Mutating a minibinder against an SRCR domain-containing protein

Target, an SRCR domain-containing protein: MSRLLLRLASPLFALLMATPAGAAVLTCNGTINQVRLVTDGSLQVLPSWRGDWVNLCNINTIWKSIPLEVCKRLHASALTAQATQGTTSTYYASATATSCGTMATGTTADAPTSFTNQ

Starting binder: EPPDRLSIQIDFEEKPDGNYHLRLIARRGGRTLEYEATTPKEFDAQWREAARRLLNSPLPMLY

All structures and effects on binding described here came from computational prediction, and none was measured in a laboratory.

1. In the presence of phenylalanine in place of Tyr63, predicted binding appeared diminished relative to the starting binder, which remained the template. Tyr63, at the binder's C-terminus, had no stable contact, and the phenylalanine only grazed target Arg73. The contacts did not explain the loss.

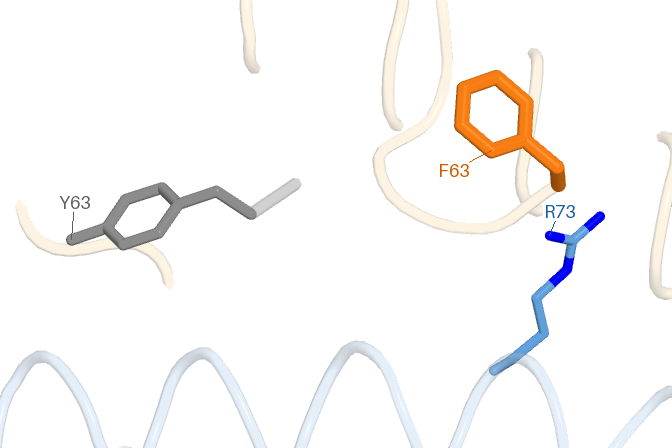
Phenylalanine (new, orange) in place of Tyr63 (old, gray) near target Arg73 (blue), with the old binder overlaid on the new pose. Here and below, any dashes link polar atoms that lie close in one sampled model; only those that persist from model to model count as bonds in the text.

2. As a result of threonine in place of Glu13 and tyrosine in place of Phe43, much predicted affinity was lost. In the binder's first strand, Glu13 had rested against target Thr113, which the shorter threonine scarcely reached. In the first helix, Tyr43 still lay against target Val70 and Arg73, though its added hydroxyl may have been costly to bury. Binder Tyr20 lost its hydrogen bond to target Ser65, while binder Leu62 gained contact with target His75. Neither mutation could be blamed alone.

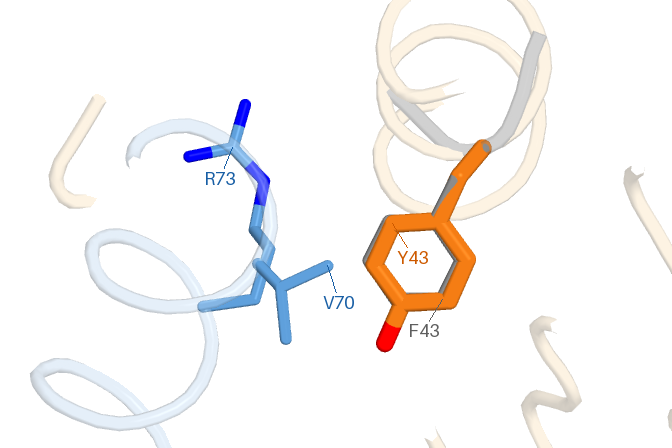
Tyrosine in place of Phe43, with target Val70 and Arg73.

3. After serine was put in place of Asp44, the binder showed a loss in computed affinity relative to the template. Asp44, in the first helix, had formed a salt bridge with target Arg73, whereas the neutral serine only brushed target Glu69. Losing the charge pair was the likely cause.

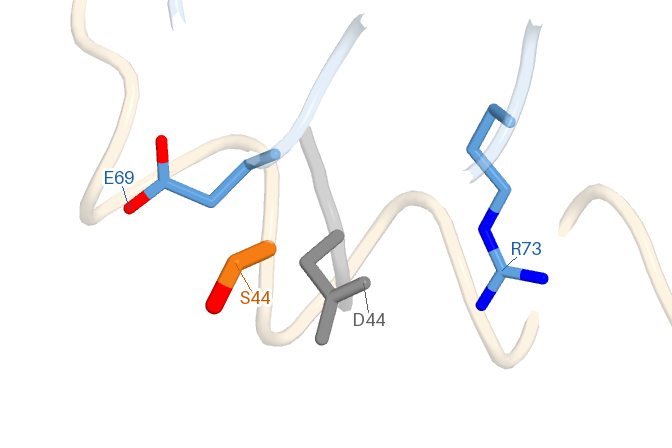
Serine in place of Asp44, with target Glu69 and Arg73.

4. The mutant containing methionine in place of Leu6 and aspartate in place of Glu14 was predicted to bind more loosely. Loop position 6 remained marginal, skimming target Asn117 and now Gln118. In the first strand, Glu14 had packed against and hydrogen-bonded to target Ser65, which the shorter aspartate hardly reached. Binder Ile8 also lost a hydrogen bond to target Asn117. Either mutation could have contributed.

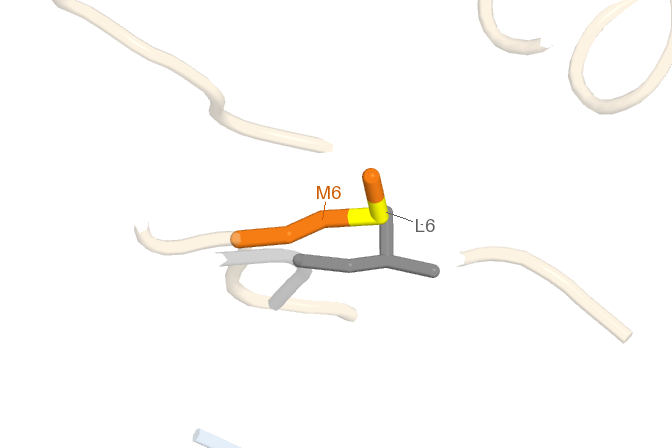
Methionine in place of Leu6, with no target residue close enough to draw.

5. Here tyrosine in place of Gln9 sharply lowered predicted binding. Gln9, in the first strand, had lain against target Thr116, but the mutant could not be placed reliably on the target. The bulky ring may have disturbed the pairing between binder and target strands.

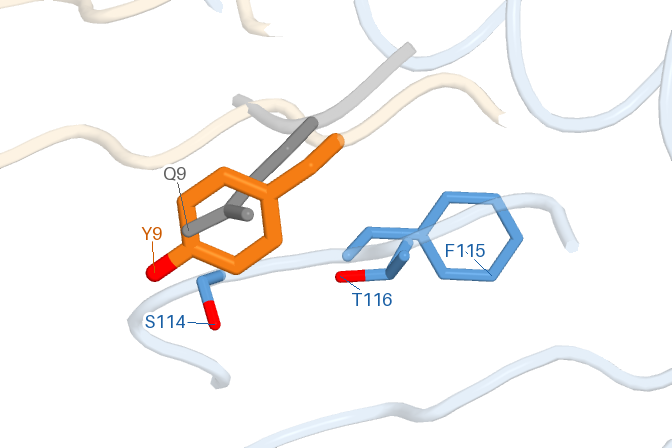
Tyrosine in place of Gln9, with target Ser114, Phe115 and Thr116.

6. In the presence of lysine in place of Glu14 and phenylalanine in place of Tyr63, predicted binding appeared enhanced. Lys14 kept the packing against target Ser65 without the hydrogen bond, position 63 still made no lasting contact, and binder Asp44 gained contact with target Glu69. Since Phe63 alone had been unfavorable, the lysine probably supplied the gain, perhaps by retaining a long side chain while removing a negative charge. This mutant became the template, with both mutations carried forward.

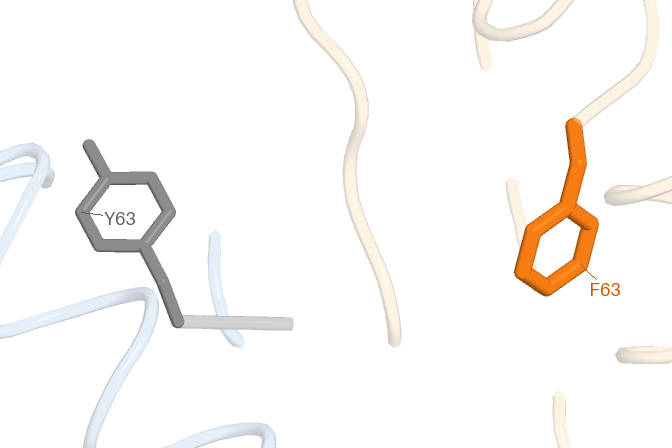
Phenylalanine in place of Tyr63, with the old binder overlaid on the new pose and no target residue in drawing range.

7. As a result of serine in place of Asp44 and valine in place of Ala50, predicted affinity was neither gained nor lost, and the template was kept. Ser44 exchanged the salt bridge with target Arg73 for a hydrogen bond to target Glu69. Position 50, in the same helix, had no stable contact either way, while binder Phe63 now met target Ala76. The new contacts may have offset the penalty seen in mutant 3.

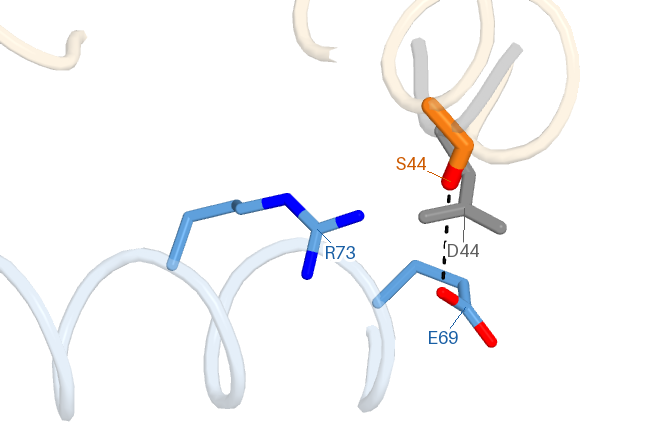
Serine in place of Asp44, with target Glu69 and Arg73.

8. After arginine was put in place of both Phe12 and Lys14, the binder showed a large loss in computed affinity. Phe12, in the first strand, had nestled among target Ile66, Val70, Leu74, Pro112, Thr113 and Ser114, and Lys14 had touched target Ser65. No dependable bound arrangement emerged. A charge in the largely nonpolar site of Phe12 was a plausible cause, although the mutations were not separated.

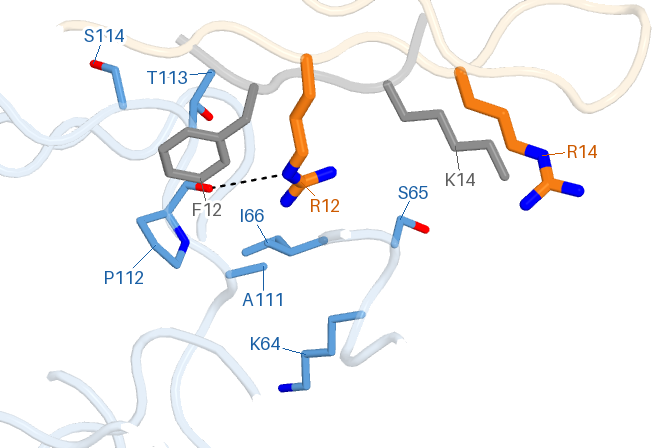
Arginines in place of Phe12 and Lys14, with target Lys64 to Ile66 and Ala111 to Ser114.

9. The mutant containing tyrosine in place of Phe12 and serine in place of Asp44 was predicted to bind far more loosely. Its position was too uncertain to tell what replaced the packing of Phe12 or the salt bridge of Asp44. Ser44 had been less damaging in mutants 3 and 7, which suggested that the nonpolar site tolerated the tyrosine hydroxyl poorly.

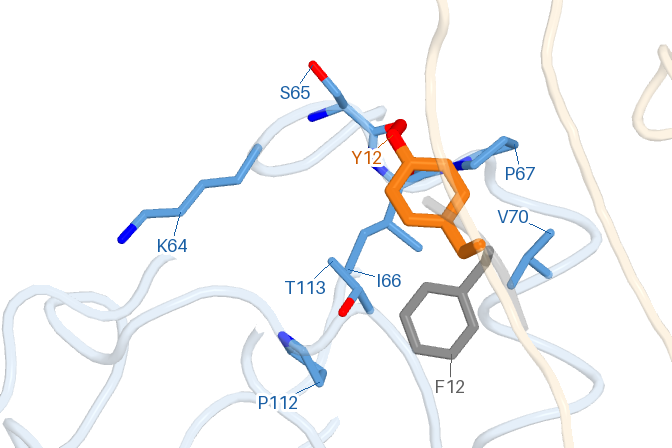
Tyrosine in place of Phe12, with target residues including Ile66, Val70, Pro112 and Thr113.

10. Here leucine in place of Met61 kept predicted binding steady. Neither side chain at this position in the binder's second helix engaged the target consistently, and the template was retained.

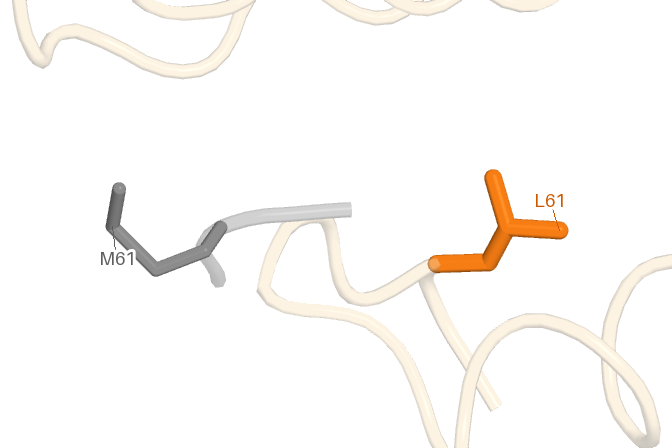
Leucine in place of Met61, with the old binder overlaid on the new pose and no target residue in drawing range.

11. In the presence of valine in place of Ile8 and histidine in place of Phe12, predicted binding appeared diminished. Val8, in the first strand, maintained backbone pairing with target Asn117 and added a hydrogen bond to it. His12 kept contact with target Ile66, Val70 and Thr113 and hydrogen-bonded to the backbone of target Pro112, but no longer reached target Leu74 or Ser114. Binder Ile10 and Tyr20 lost hydrogen bonds, and binder Glu13 lost its packing. The smaller, polar ring seemed only a partial substitute, though the valine's share was unknown.

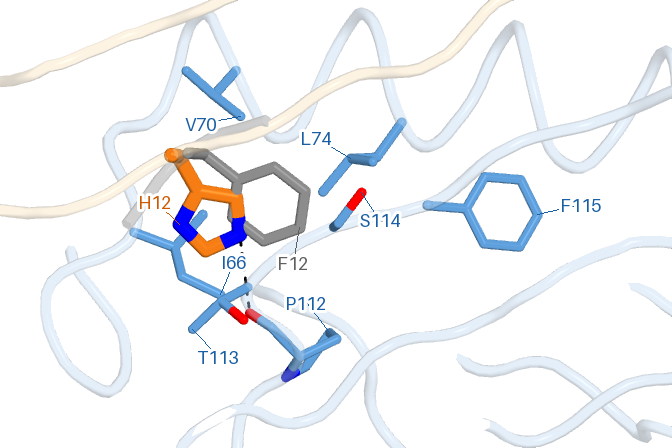
Histidine in place of Phe12, with target Ile66, Val70, Leu74 and Pro112 to Phe115.

12. As a result of leucine in place of Ile10 and isoleucine in place of Phe12, much predicted affinity was lost. Ile10, in the first strand, had packed against target Arg73 and Leu74 and made backbone hydrogen bonds with target Ser114 and Phe115. No trustworthy complex was obtained. Both replacements were hydrophobic, so shape probably mattered at one or both positions.

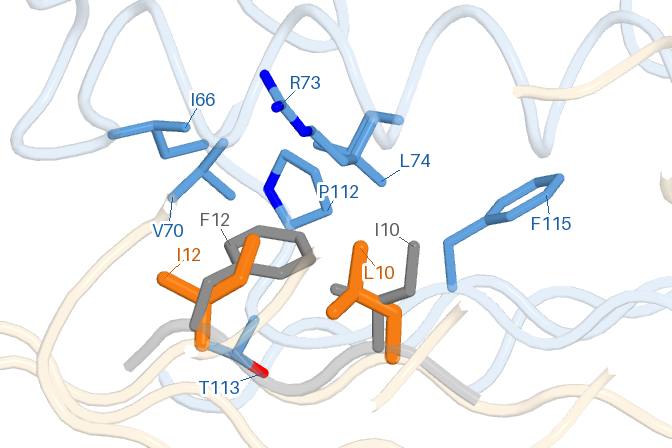
Leucine in place of Ile10 and isoleucine in place of Phe12, with target residues including Ile66, Val70, Arg73, Leu74 and Phe115.

13. After valine was put in place of Phe12 and tyrosine in place of Pro40, the binder showed a large loss in computed affinity. Val12 kept its backbone pairing but touched only target Ile66 and Thr113. In the first helix, Tyr40 retained the proline's contact with target Glu69 but not with target Pro67. Binder Ile10, Glu13 and Asp44 also lost contacts. Valine probably underfilled its site, though the tyrosine may have contributed too.

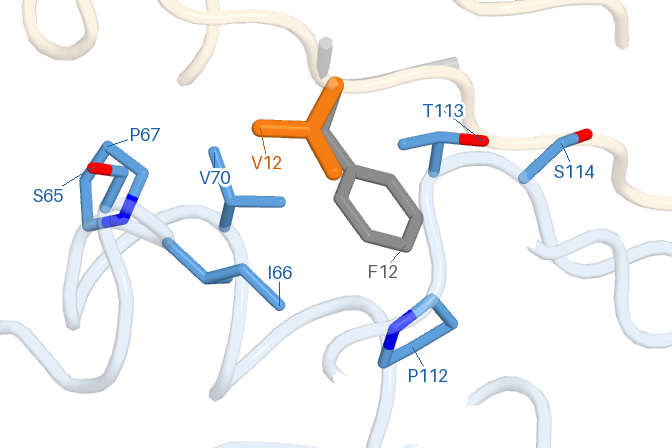
Valine in place of Phe12, with target Ser65 to Pro67, Val70 and Pro112 to Ser114.

14. The mutant containing tyrosine in place of Asp44 was predicted to bind more loosely. The ring lay against target Arg73, but the salt bridge and the contact with target Glu69 were gone. Binder Arg48 no longer sat near the like charge of target Arg73, yet that relief apparently did not repay the lost charge pair.

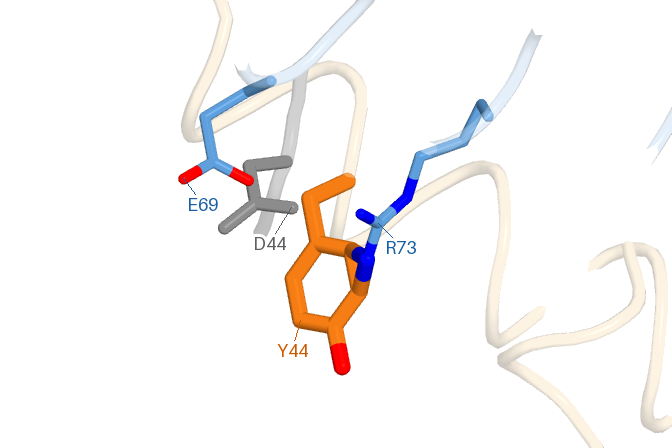
Tyrosine in place of Asp44, with target Glu69 and Arg73.

15. Here tryptophan in place of Tyr20 greatly lowered predicted binding. This second-strand position still packed against target Ser65 and Pro67, but its hydrogen bond to the Ser65 backbone disappeared, as did the contact of binder Lys14 with that serine. The tyrosine's hydroxyl and narrower ring probably suited this target loop better.

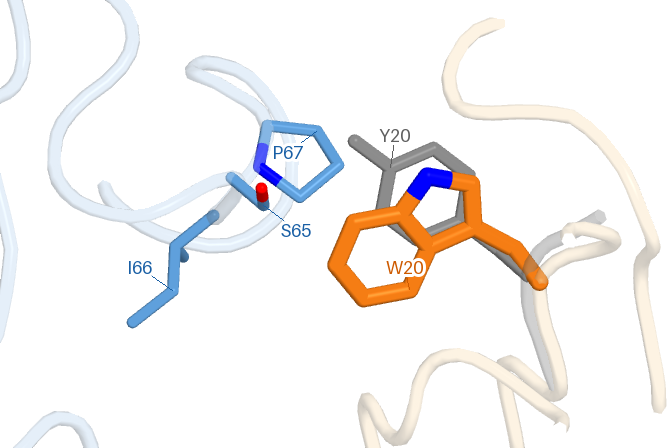
Tryptophan in place of Tyr20, with target Ser65, Ile66 and Pro67.

16. In the presence of asparagine in place of Gln46, predicted binding appeared enhanced. Neither residue at this first-helix position made lasting contact with the target, and binder Asp44 ceased packing against target Glu69, so the contacts left the gain unexplained. This mutant became the template.

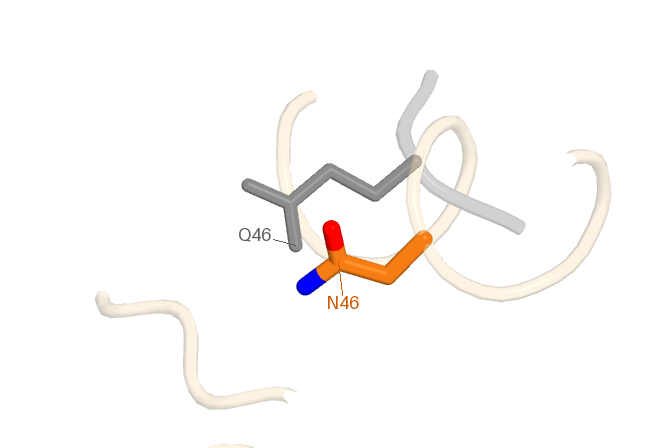
Asparagine in place of Gln46, with no target residue close enough to draw.

17. As a result of asparagine in place of Tyr20 and leucine in place of Phe43, predicted affinity fell steeply. Tyr20 had covered target Ser65 and Pro67, and Phe43 had covered target Val70 and Arg73. The mutant had no well-defined placement, possibly because the smaller side chains could not replace the aromatic surfaces. Their separate effects were unknown.

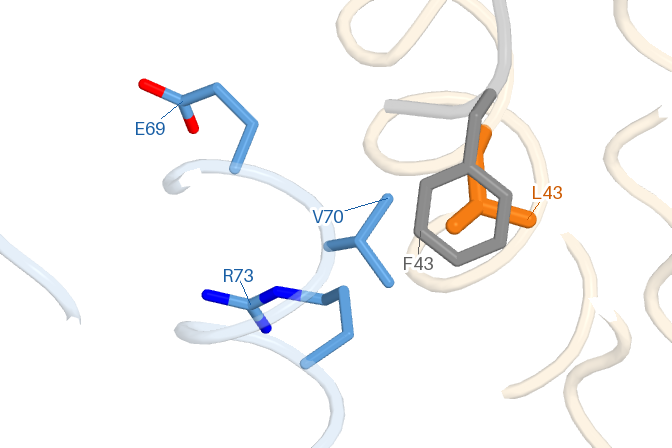
Leucine in place of Phe43, with target Glu69, Val70 and Arg73.

18. After leucine was put in place of Pro60, the binder showed about the same computed affinity as the template, which was kept. This second-helix position had no persistent contact before or after. Binder Tyr20 lost its packing against target Ser65 but kept the hydrogen bond.

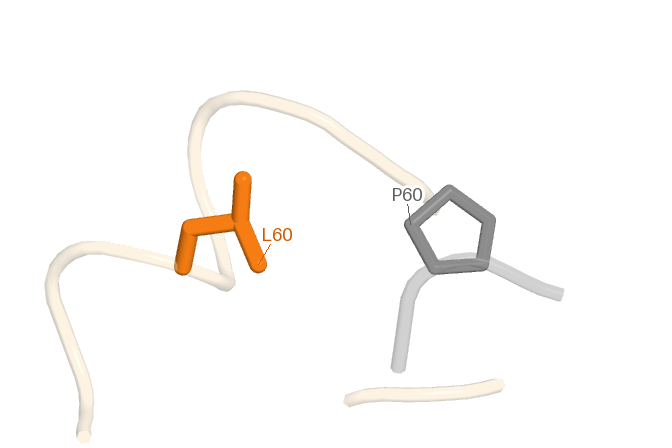
Leucine in place of Pro60, with the old binder overlaid on the new pose and no target residue in drawing range.

The best design was mutant 16, with lysine in place of Glu14, asparagine in place of Gln46 and phenylalanine in place of Tyr63. It was predicted to bind far better than the starting binder, with a confidently modelled interface.

Final binder: EPPDRLSIQIDFEKKPDGNYHLRLIARRGGRTLEYEATTPKEFDANWREAARRLLNSPLPMLF

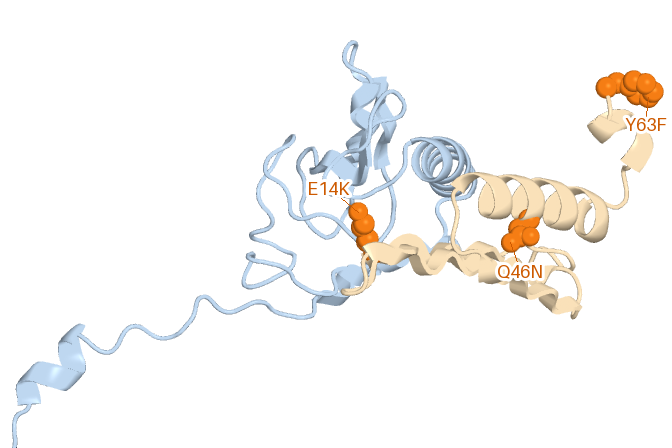
The whole final complex, with the target pale blue, the binder pale orange and binder Lys14, Asn46 and Phe63 as orange spheres.

The predictions favored a binder strand whose residues 8, 10 and 12 paired through the backbone with target Asn117, Phe115 and Thr113. Along that strand, they favored a nonpolar aromatic ring, Phe12, against target Ile66, Val70 and Leu74, with hydrophobic Ile10 beside it. Every mutant that replaced Phe12 fared worse, although each carried another mutation. The target loop around Ser65 was best served by the long side chain of binder Lys14 and the hydrogen-bonding ring of binder Tyr20. The target helix was best matched by binder Phe43 over Val70 and acidic binder Asp44 opposite Arg73.

The predictions argued against polar, charged or smaller residues at binder position 12, tyrosine at 9, tryptophan at 20, and removing the charge at 44 without compensating contacts. Binder positions 60 and 61 tolerated leucine without benefit, while asparagine was favored at 46 despite having no steady contact with the target.